Side-chain changes in a minibinder against a ribonuclease P protein

A phenylalanine on one of the target's helices offers its ring to the binder, at the edge of a hydrophobic patch bordered by arginines and lysines. The target is the protein component of ribonuclease P from Porphyromonas, and the binder is a helical protein of 82 residues. All structures and outcomes here are computed, and none is measured in an assay.

Target sequence: MLRHTLGKEERIYLRSELQQLFASRGSFVCYPFRVIYHQLTRQEEHLKMMVSVPKRRLKRAVDRNRIKRLTREAFRLHKEELLDHLPAEHTLLIGYIYVGEGVKGHKSVTRGVTEALTKLSKLYDEGAQVD

Starting binder: PSADELLDKLLSAMFEYYNNNKEKFKGLDVEEAAQKVADEAIDEVIDELKEEGYSDDQIYFVARFVLENHLIDYVRRERAKQ

Predicted structure:
Amino acid sequence: MLRHTLGKEERIYLRSELQQLFASRGSFVCYPFRVIYHQLTRQEEHLKMMVSVPKRRLKRAVDRNRIKRLTREAFRLHKEELLDHLPAEHTLLIGYIYVGEGVKGHKSVTRGVTEALTKLSKLYDEGAQVD
Amino acid sequence: PSADELLDKLLSAMFEYYNNNKEKFKGLDVEEAAQKVADEAIDEVIDELKEEGYSDDQIYFVARFVLENHLIDYVRRERAKQ
């Protein structure tokens, strides 16, 4: 299996997953994202993610879809940084909520995604309470 | 406010909007149509949802979930009935 792929199973698609992430107390900012996260007992997937771009941030659907695609691409390419630190008994749900001004480019989106992955990895390395 | 209640409200709003406005979207592919339906349905209900206590971020987060996991498939199925 290619480690840089983002399959359907790595998307958040169950109502229970949505509810748990929505109710999560875990969040931080890695501009241009506010990142929310929630830990589950291990599912088949190790990591699952979702991207949201509120209309107040980007009025045009084409711009919102561009940010979504860039975010998913950056996640797909860099998720190993977190996977290598995530305990086998856990699954982590991650939500990326766009808070940028205007349409950020590939470099800014990639930096925000990777900084978030690094921060989550450090939480597990330091033994911090994730959930 | 709960994510489950918000999800149900957004599902209903989006499905009803599409059902009542199908001709408006005929020239668009399935994903383009679904995105526009979601945008326009949200515009109709967003003030009411905010009055019920949902934040802008919550509404668009759950709306993205509904779009990607329900609405696109719904539009595809409804068009296949033609």

That phenylalanine is target F22, which meets binder A3 and L6 from helix 1, and Q58 and V62 from helix 3. Helix 3 also lays F61 and F65 on the neighbouring hydrophobic surface, while acidic residues on all three binder helices pair with the basic rim. Each step modifies the best design so far, initially the starting binder, and is compared with it.

Step 1. L6E+E68L ranks far worse and is dropped. Binder L6 packs against target F22, and binder E68 forms salt bridges with target K68 and R72. The swaps put a charge beside an aromatic ring and a hydrocarbon beside positive charges. The variant has no reliable bound model, and either mismatch could be responsible.

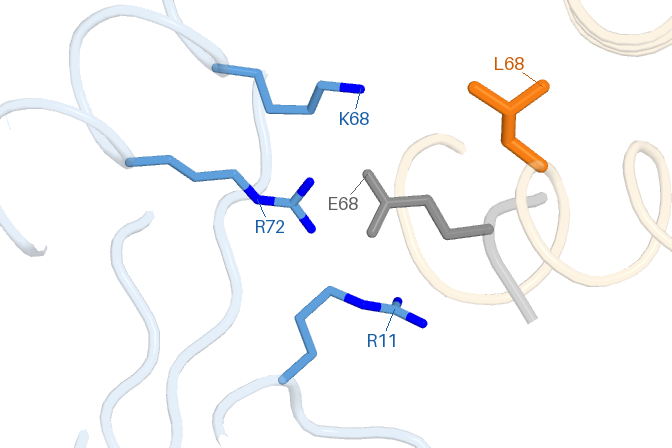
E68L, laid onto the earlier pose, near target R11, K68 and R72, with the old side chain gray, the new one orange and target residues blue. Here and below, any dashes link polar atoms that lie close in one sampled model; only those that persist from model to model count as bonds in the text.

Step 2. With D39S+F61W, predicted binding is far weaker, and the pair is set aside. Binder D39, on helix 2, pairs with target R64, while binder F61 nestles among target L18, L21, I36, M50, S52, G95 and I97. Serine gives up the charge, and tryptophan may be too large for the pocket. No dependable pose emerges, and the two effects cannot be separated.

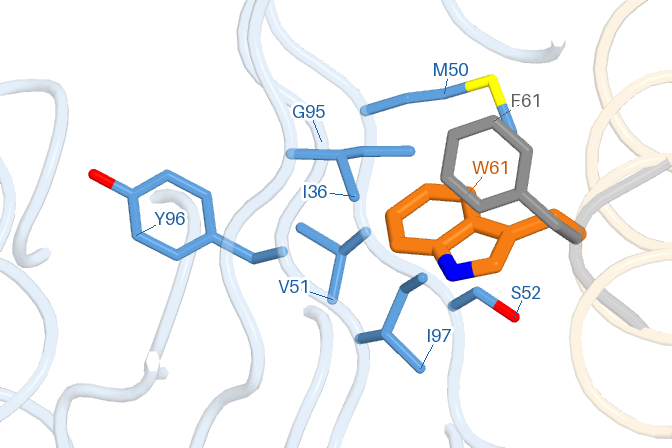
F61W, laid onto the earlier pose, among target I36, M50, S52, G95 and I97.

Step 3. Q35R is expected to reduce affinity greatly and is not kept. Binder Q35, on helix 2, rests against target A61, near target R64. The arginine variant cannot be placed with confidence, plausibly because it brings positive charge to an already basic surface.

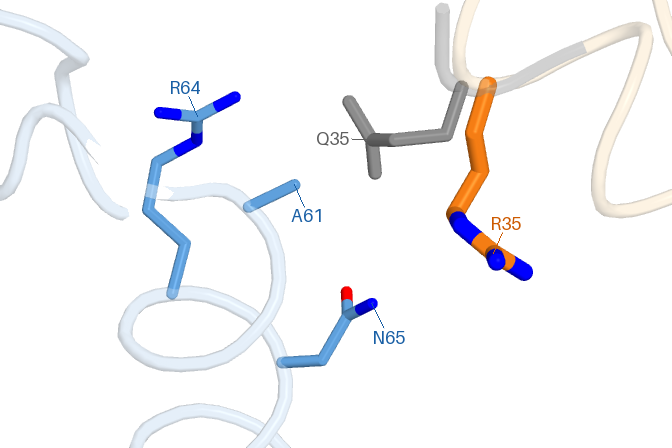
Q35R beside target A61, R64 and N65.

Step 4. D4S+S12A ranks better and becomes the best design so far. On helix 1, binder D4 has a salt bridge to target R15 and both packs and hydrogen-bonds with target Q19, whereas serine makes only a hydrogen bond to R15. Binder position 12 has no lasting target contact in either form. Alanine favors helices and may steady this one, but the contacts do not explain the gain, and neither swap is tested alone.

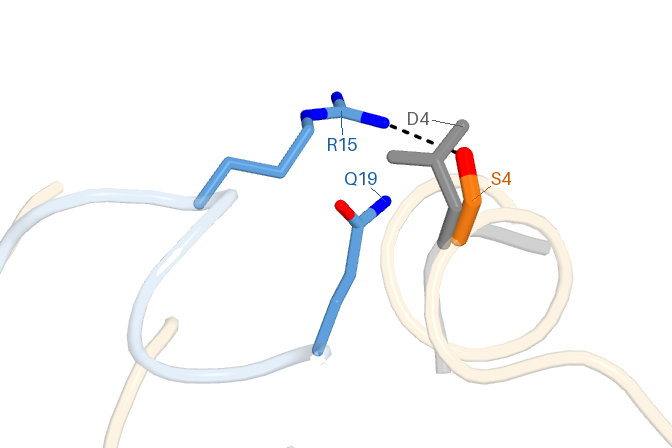
D4S beside target R15 and Q19.

Step 5. H70L ranks far worse and is discarded. Binder H70, on helix 3, makes no persistent contact with the target, yet the leucine variant has no reliable pose. The contacts offer no explanation, though an effect on the binder's own fold is possible.

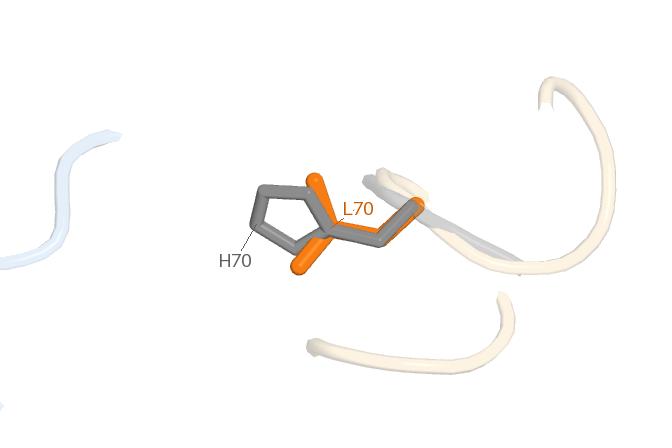
H70L, laid onto the earlier pose, with no target residue near enough to draw.

Step 6. For Q58Y+Y60I, predicted binding is much weaker, so neither swap is retained. Binder Q58 lies against target F22, and binder Y60 packs on target P54 and K55 while making a backbone hydrogen bond to target S52. The bound arrangement becomes uncertain. Tyrosine may crowd F22, or the branched isoleucine may be a poor substitute for a flat ring.

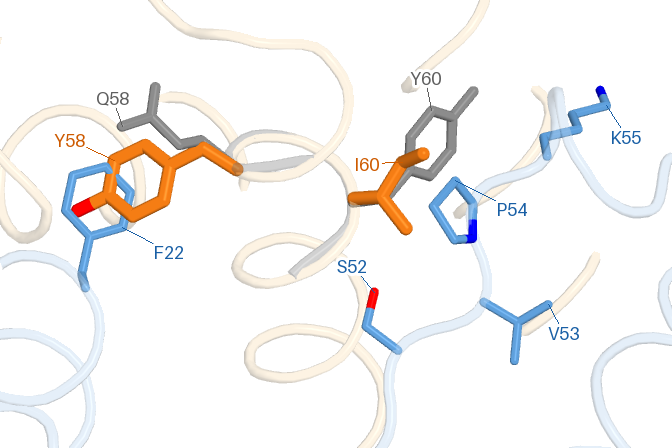
Q58Y+Y60I, laid onto the earlier pose, near target F22, S52, P54 and K55.

Step 7. D56E is expected to reduce affinity and is not adopted. Binder D56, near the start of helix 3, both packs against target R56 and forms a salt bridge with it. Glutamate keeps the bridge but loses the packing, and binder Y60 loses its backbone hydrogen bond to target S52. The extra methylene appears to loosen a close fit.

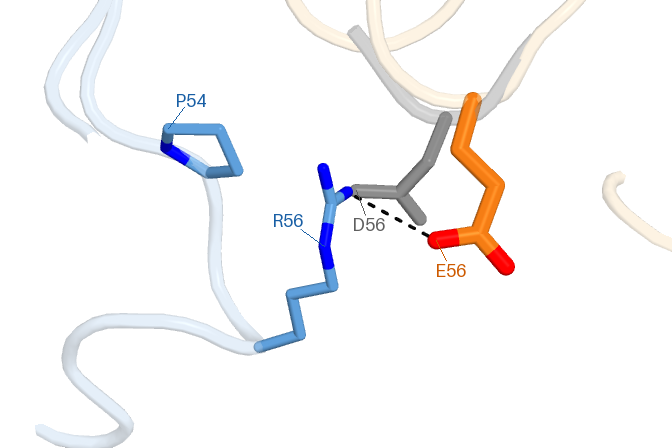
D56E beside target P54 and R56.

Step 8. Y60F ranks far worse and is rejected. The binder's ring still packs on target P54 and K55, but the backbone hydrogen bond to target S52 disappears, while binder S4 gains a hydrogen bond to target Q19. Removing the hydroxyl may subtly change how the residue sits. The same backbone bond is lost in step 7 at a smaller cost, however, so it is probably only part of the explanation.

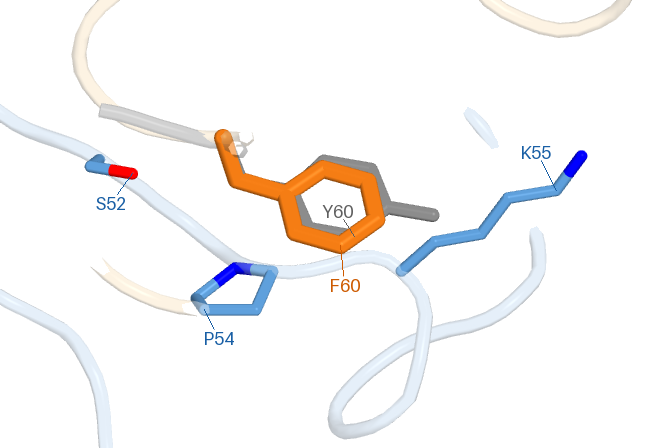
Y60F beside target S52, P54 and K55.

Step 9. Q35E+E40D is expected to enhance affinity, and both swaps are carried forward. Binder position 35 exchanges packing on target A61 for a salt bridge with target K68. Binder E68 loses its own bridge to that lysine, and binder R64 now packs against it. Position 40, also on helix 2, has no regular target contact before or after. A preference for negative charge at position 35 would agree with step 3, although E40D may contribute.

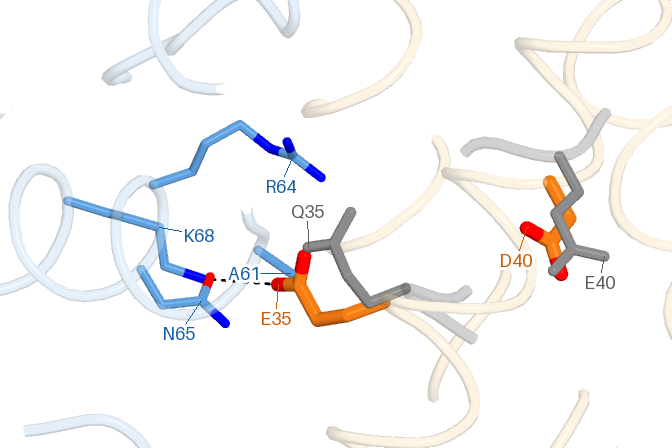
Q35E+E40D, with target A61, R64, N65 and K68.

Step 10. L6F+Q58P gives far weaker predicted binding and is abandoned. Both original binder residues touch target F22, and the variant yields no trustworthy pose. Phenylalanine adds bulk at that contact, while proline lacks an amide hydrogen and may distort helix 3. Either could account for the result.

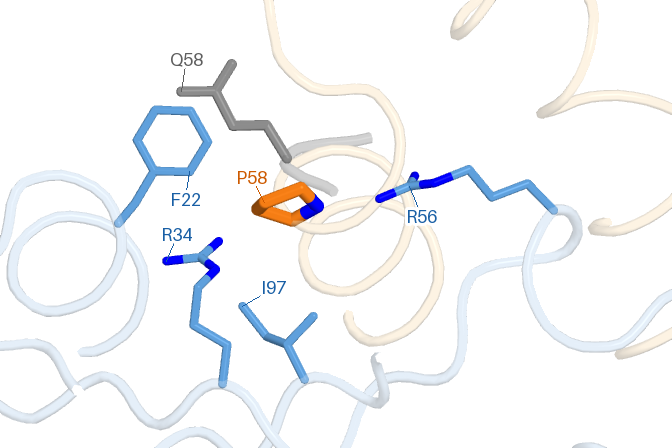
Q58P, laid onto the earlier pose, near target F22, R34, R56 and I97.

Step 11. R64F ranks worse and is not kept. Binder R64, on helix 3, packs on target M50 and K68, with its positive charge close to the lysine's. Phenylalanine removes that repulsion, keeps the packing and also reaches target V51. However, binder F65 loses contact with M50, and binder E35 trades its salt bridge to K68 for a hydrogen bond to target N65. The ring may disturb its neighbours while offering no charge pairing in return.

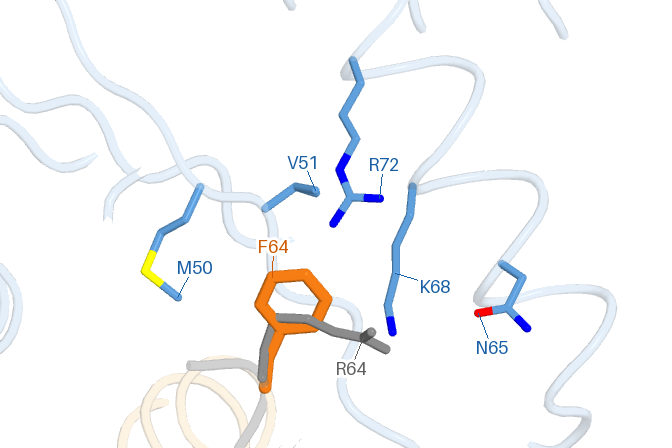
R64F among target M50, V51, N65, K68 and R72.

Step 12. With D56E+Q58E, predicted binding is weaker, and the best design so far stands. Binder E56 again keeps the salt bridge to target R56 without the packing, while binder E58 touches target F22 as glutamine does. Binder E68 regains its bridge to target K68, and binder R64 stops packing on that lysine. Given step 7, D56E may suffice to explain the decline, leaving the effect of Q58E unresolved.

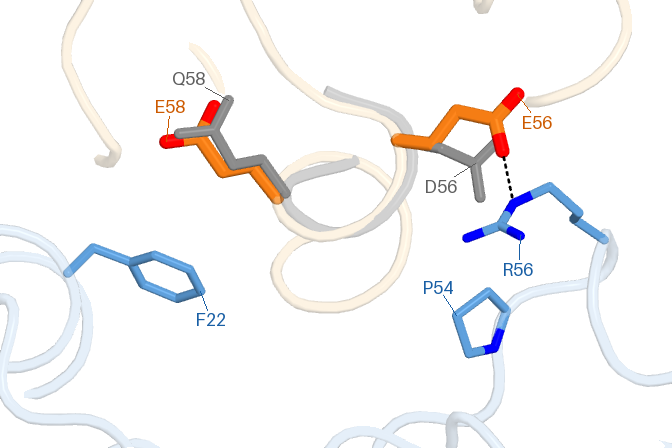
D56E+Q58E near target F22, P54 and R56.

Step 13. D56E alone, now in the design containing Q35E+E40D, ranks worse and is dropped. The salt bridge to target R56 again survives without the packing. This time binder D57 also loses contact with target I97, and binder F61 loses its backbone hydrogen bond to target S52. The recurring loss of nearby contacts suggests that the shorter aspartate seats this end of helix 3 better.

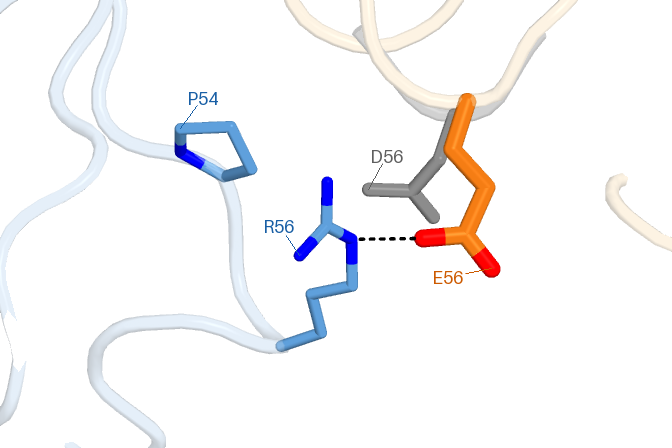
D56E in the later design, beside target P54 and R56.

Step 14. E32A leaves predicted binding about the same and is not carried forward. Neither glutamate nor alanine at this position on binder helix 2 keeps up a contact with the target, which is consistent with its charge mattering little.

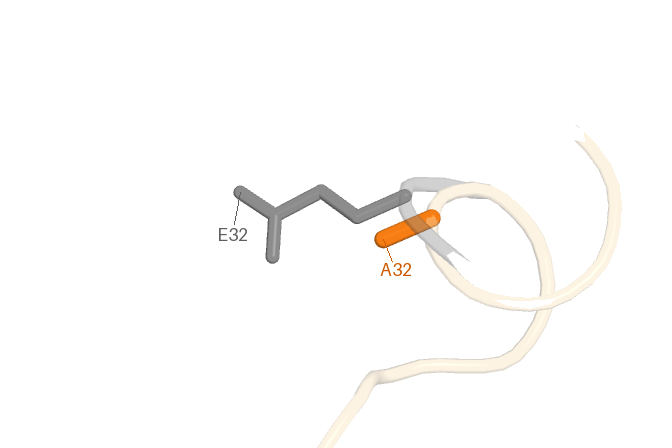
E32A, with no target residue within drawing range.

Step 15. D43W+N69Y is expected to reduce affinity sharply and is discarded. Binder D43, on helix 2, pairs with target K55. Binder N69, on helix 3, hydrogen-bonds to target R11 and the backbone of target I12, and rests on target Y13. Large rings are unlikely to reproduce these compact polar interactions. No reliable complex is obtained, and the share of each swap is unknown.

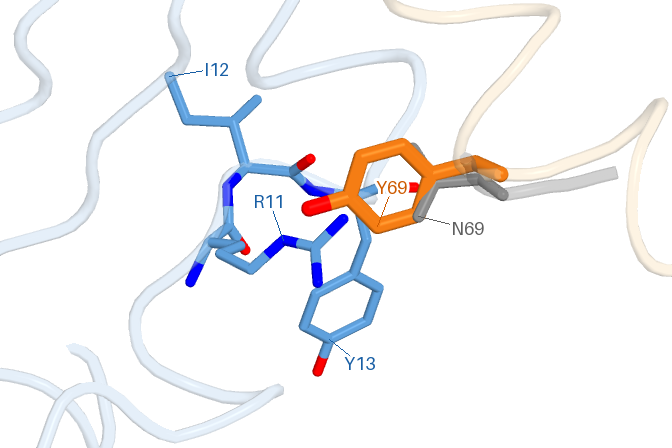
N69Y beside target R11, I12 and Y13.

Step 16. S4N+D57H ranks far worse and is set aside. In the best design so far, binder S4 only grazes target R15 and Q19, whereas binder D57 forms salt bridges with target R34 and R56. The variant's placement is uncertain. Losing the negative charge between those arginines is the likelier cause, though the swaps are not tested separately.

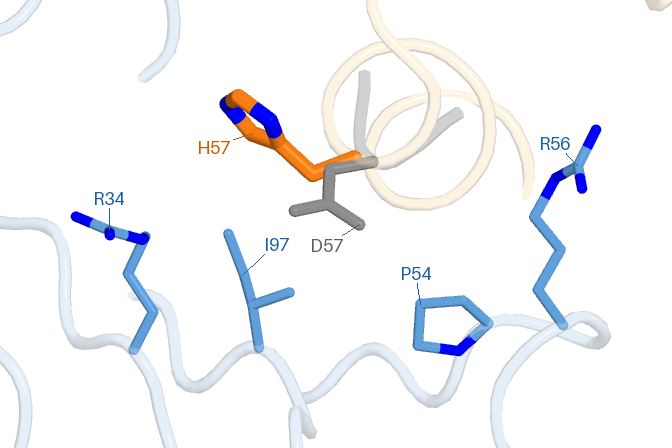
D57H near target R34, P54, R56 and I97.

Step 17. D39R makes predicted binding far weaker and is rejected. Binder D39 forms a salt bridge with target R64 and lies near target K55, and the arginine variant has no convincing pose. Charge reversal probably turns attraction into repulsion. With step 2, this suggests that the position needs an acid.

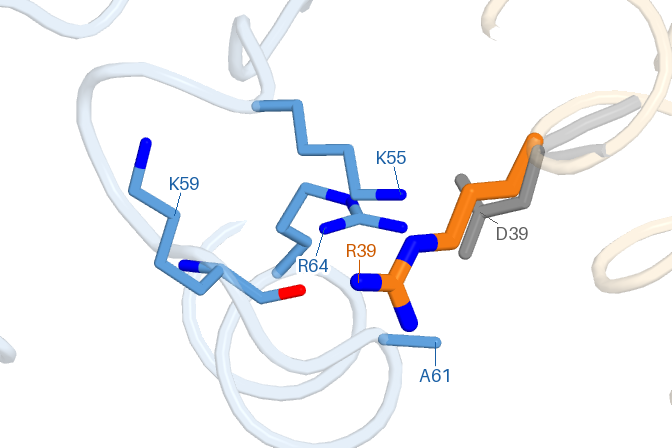
D39R, laid onto the earlier pose, near target K55, K59, A61 and R64.

Step 18. R64E ranks better and is kept. At binder position 64, glutamate preserves the packing on target M50 and K68 and replaces the like-charge approach with salt bridges to target K68 and R72. Binder E35 exchanges its bridge to K68 for a hydrogen bond to target N65, and binder S4 regains a hydrogen bond to target R15. Since phenylalanine also removes the repulsion but ranks worse, the new charge pairing is the probable source of the gain.

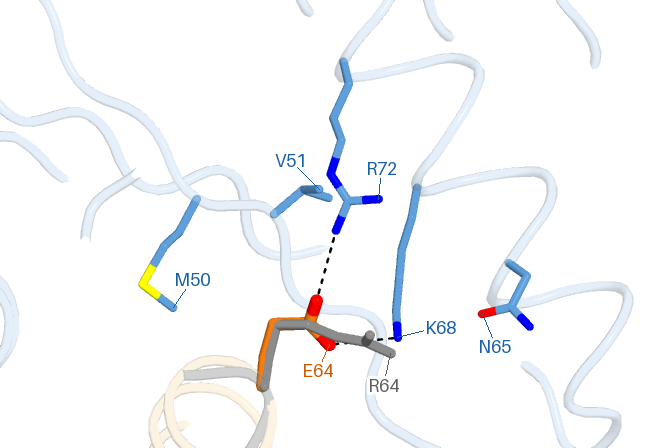
R64E among target M50, V51, N65, K68 and R72.

The best design overall carries D4S+S12A+Q35E+E40D+R64E. It ranks far better than the starting binder, and its interface is modelled with confidence.

Final binder: PSASELLDKLLAAMFEYYNNNKEKFKGLDVEEAAEKVADDAIDEVIDELKEEGYSDDQIYFVAEFVLENHLIDYVRRERAKQ

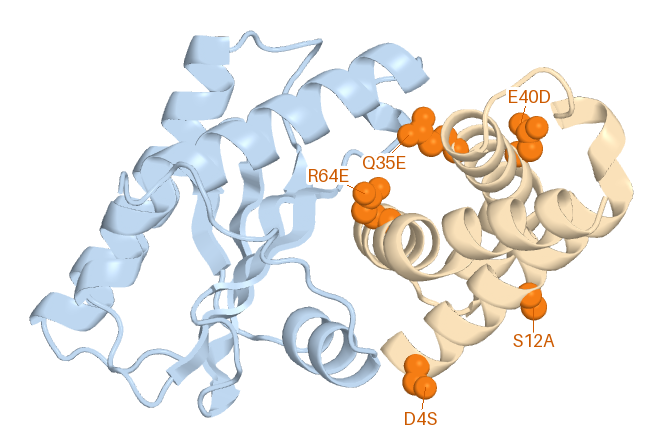
The final complex, with the target pale blue, the binder pale orange and side chains that differ from the start as orange spheres.

The predictions favor a binder with a close-fitting hydrophobic centre and an acidic border. Binder F61 fills the pocket around target L18, I36 and M50, F65 covers target I12, Y13 and L14, and L6, Q58 and V62 surround target F22. These residues persist throughout, although none is varied alone. Binder Y60, against target P54 and K55, is favored as tyrosine even over phenylalanine, and N69 supplies hydrogen bonds to the target loop at R11 and I12.

Around this centre, the models favor acids facing the target's positive charges. Binder D39 and D43 meet target K55, with D39 also reaching target R64. Binder D56 and D57 meet target R56, with D57 also reaching target R34. Binder E64 pairs with target K68 and R72, supported at R72 by binder E68, while binder E35 hydrogen-bonds to target N65. Binder D8 pairs with target R15, where serine is enough at binder position 4.

The predictions disfavor arginine at binder positions 35, 39 and 64, phenylalanine at 64, the longer glutamate at 56, and leucine at 70 despite that position's lack of steady target contact. Paired swaps also argue, less conclusively, against giving up the acids at 43, 57 and 68, introducing proline at 58, or adding larger rings at 6, 58, 61 and 69.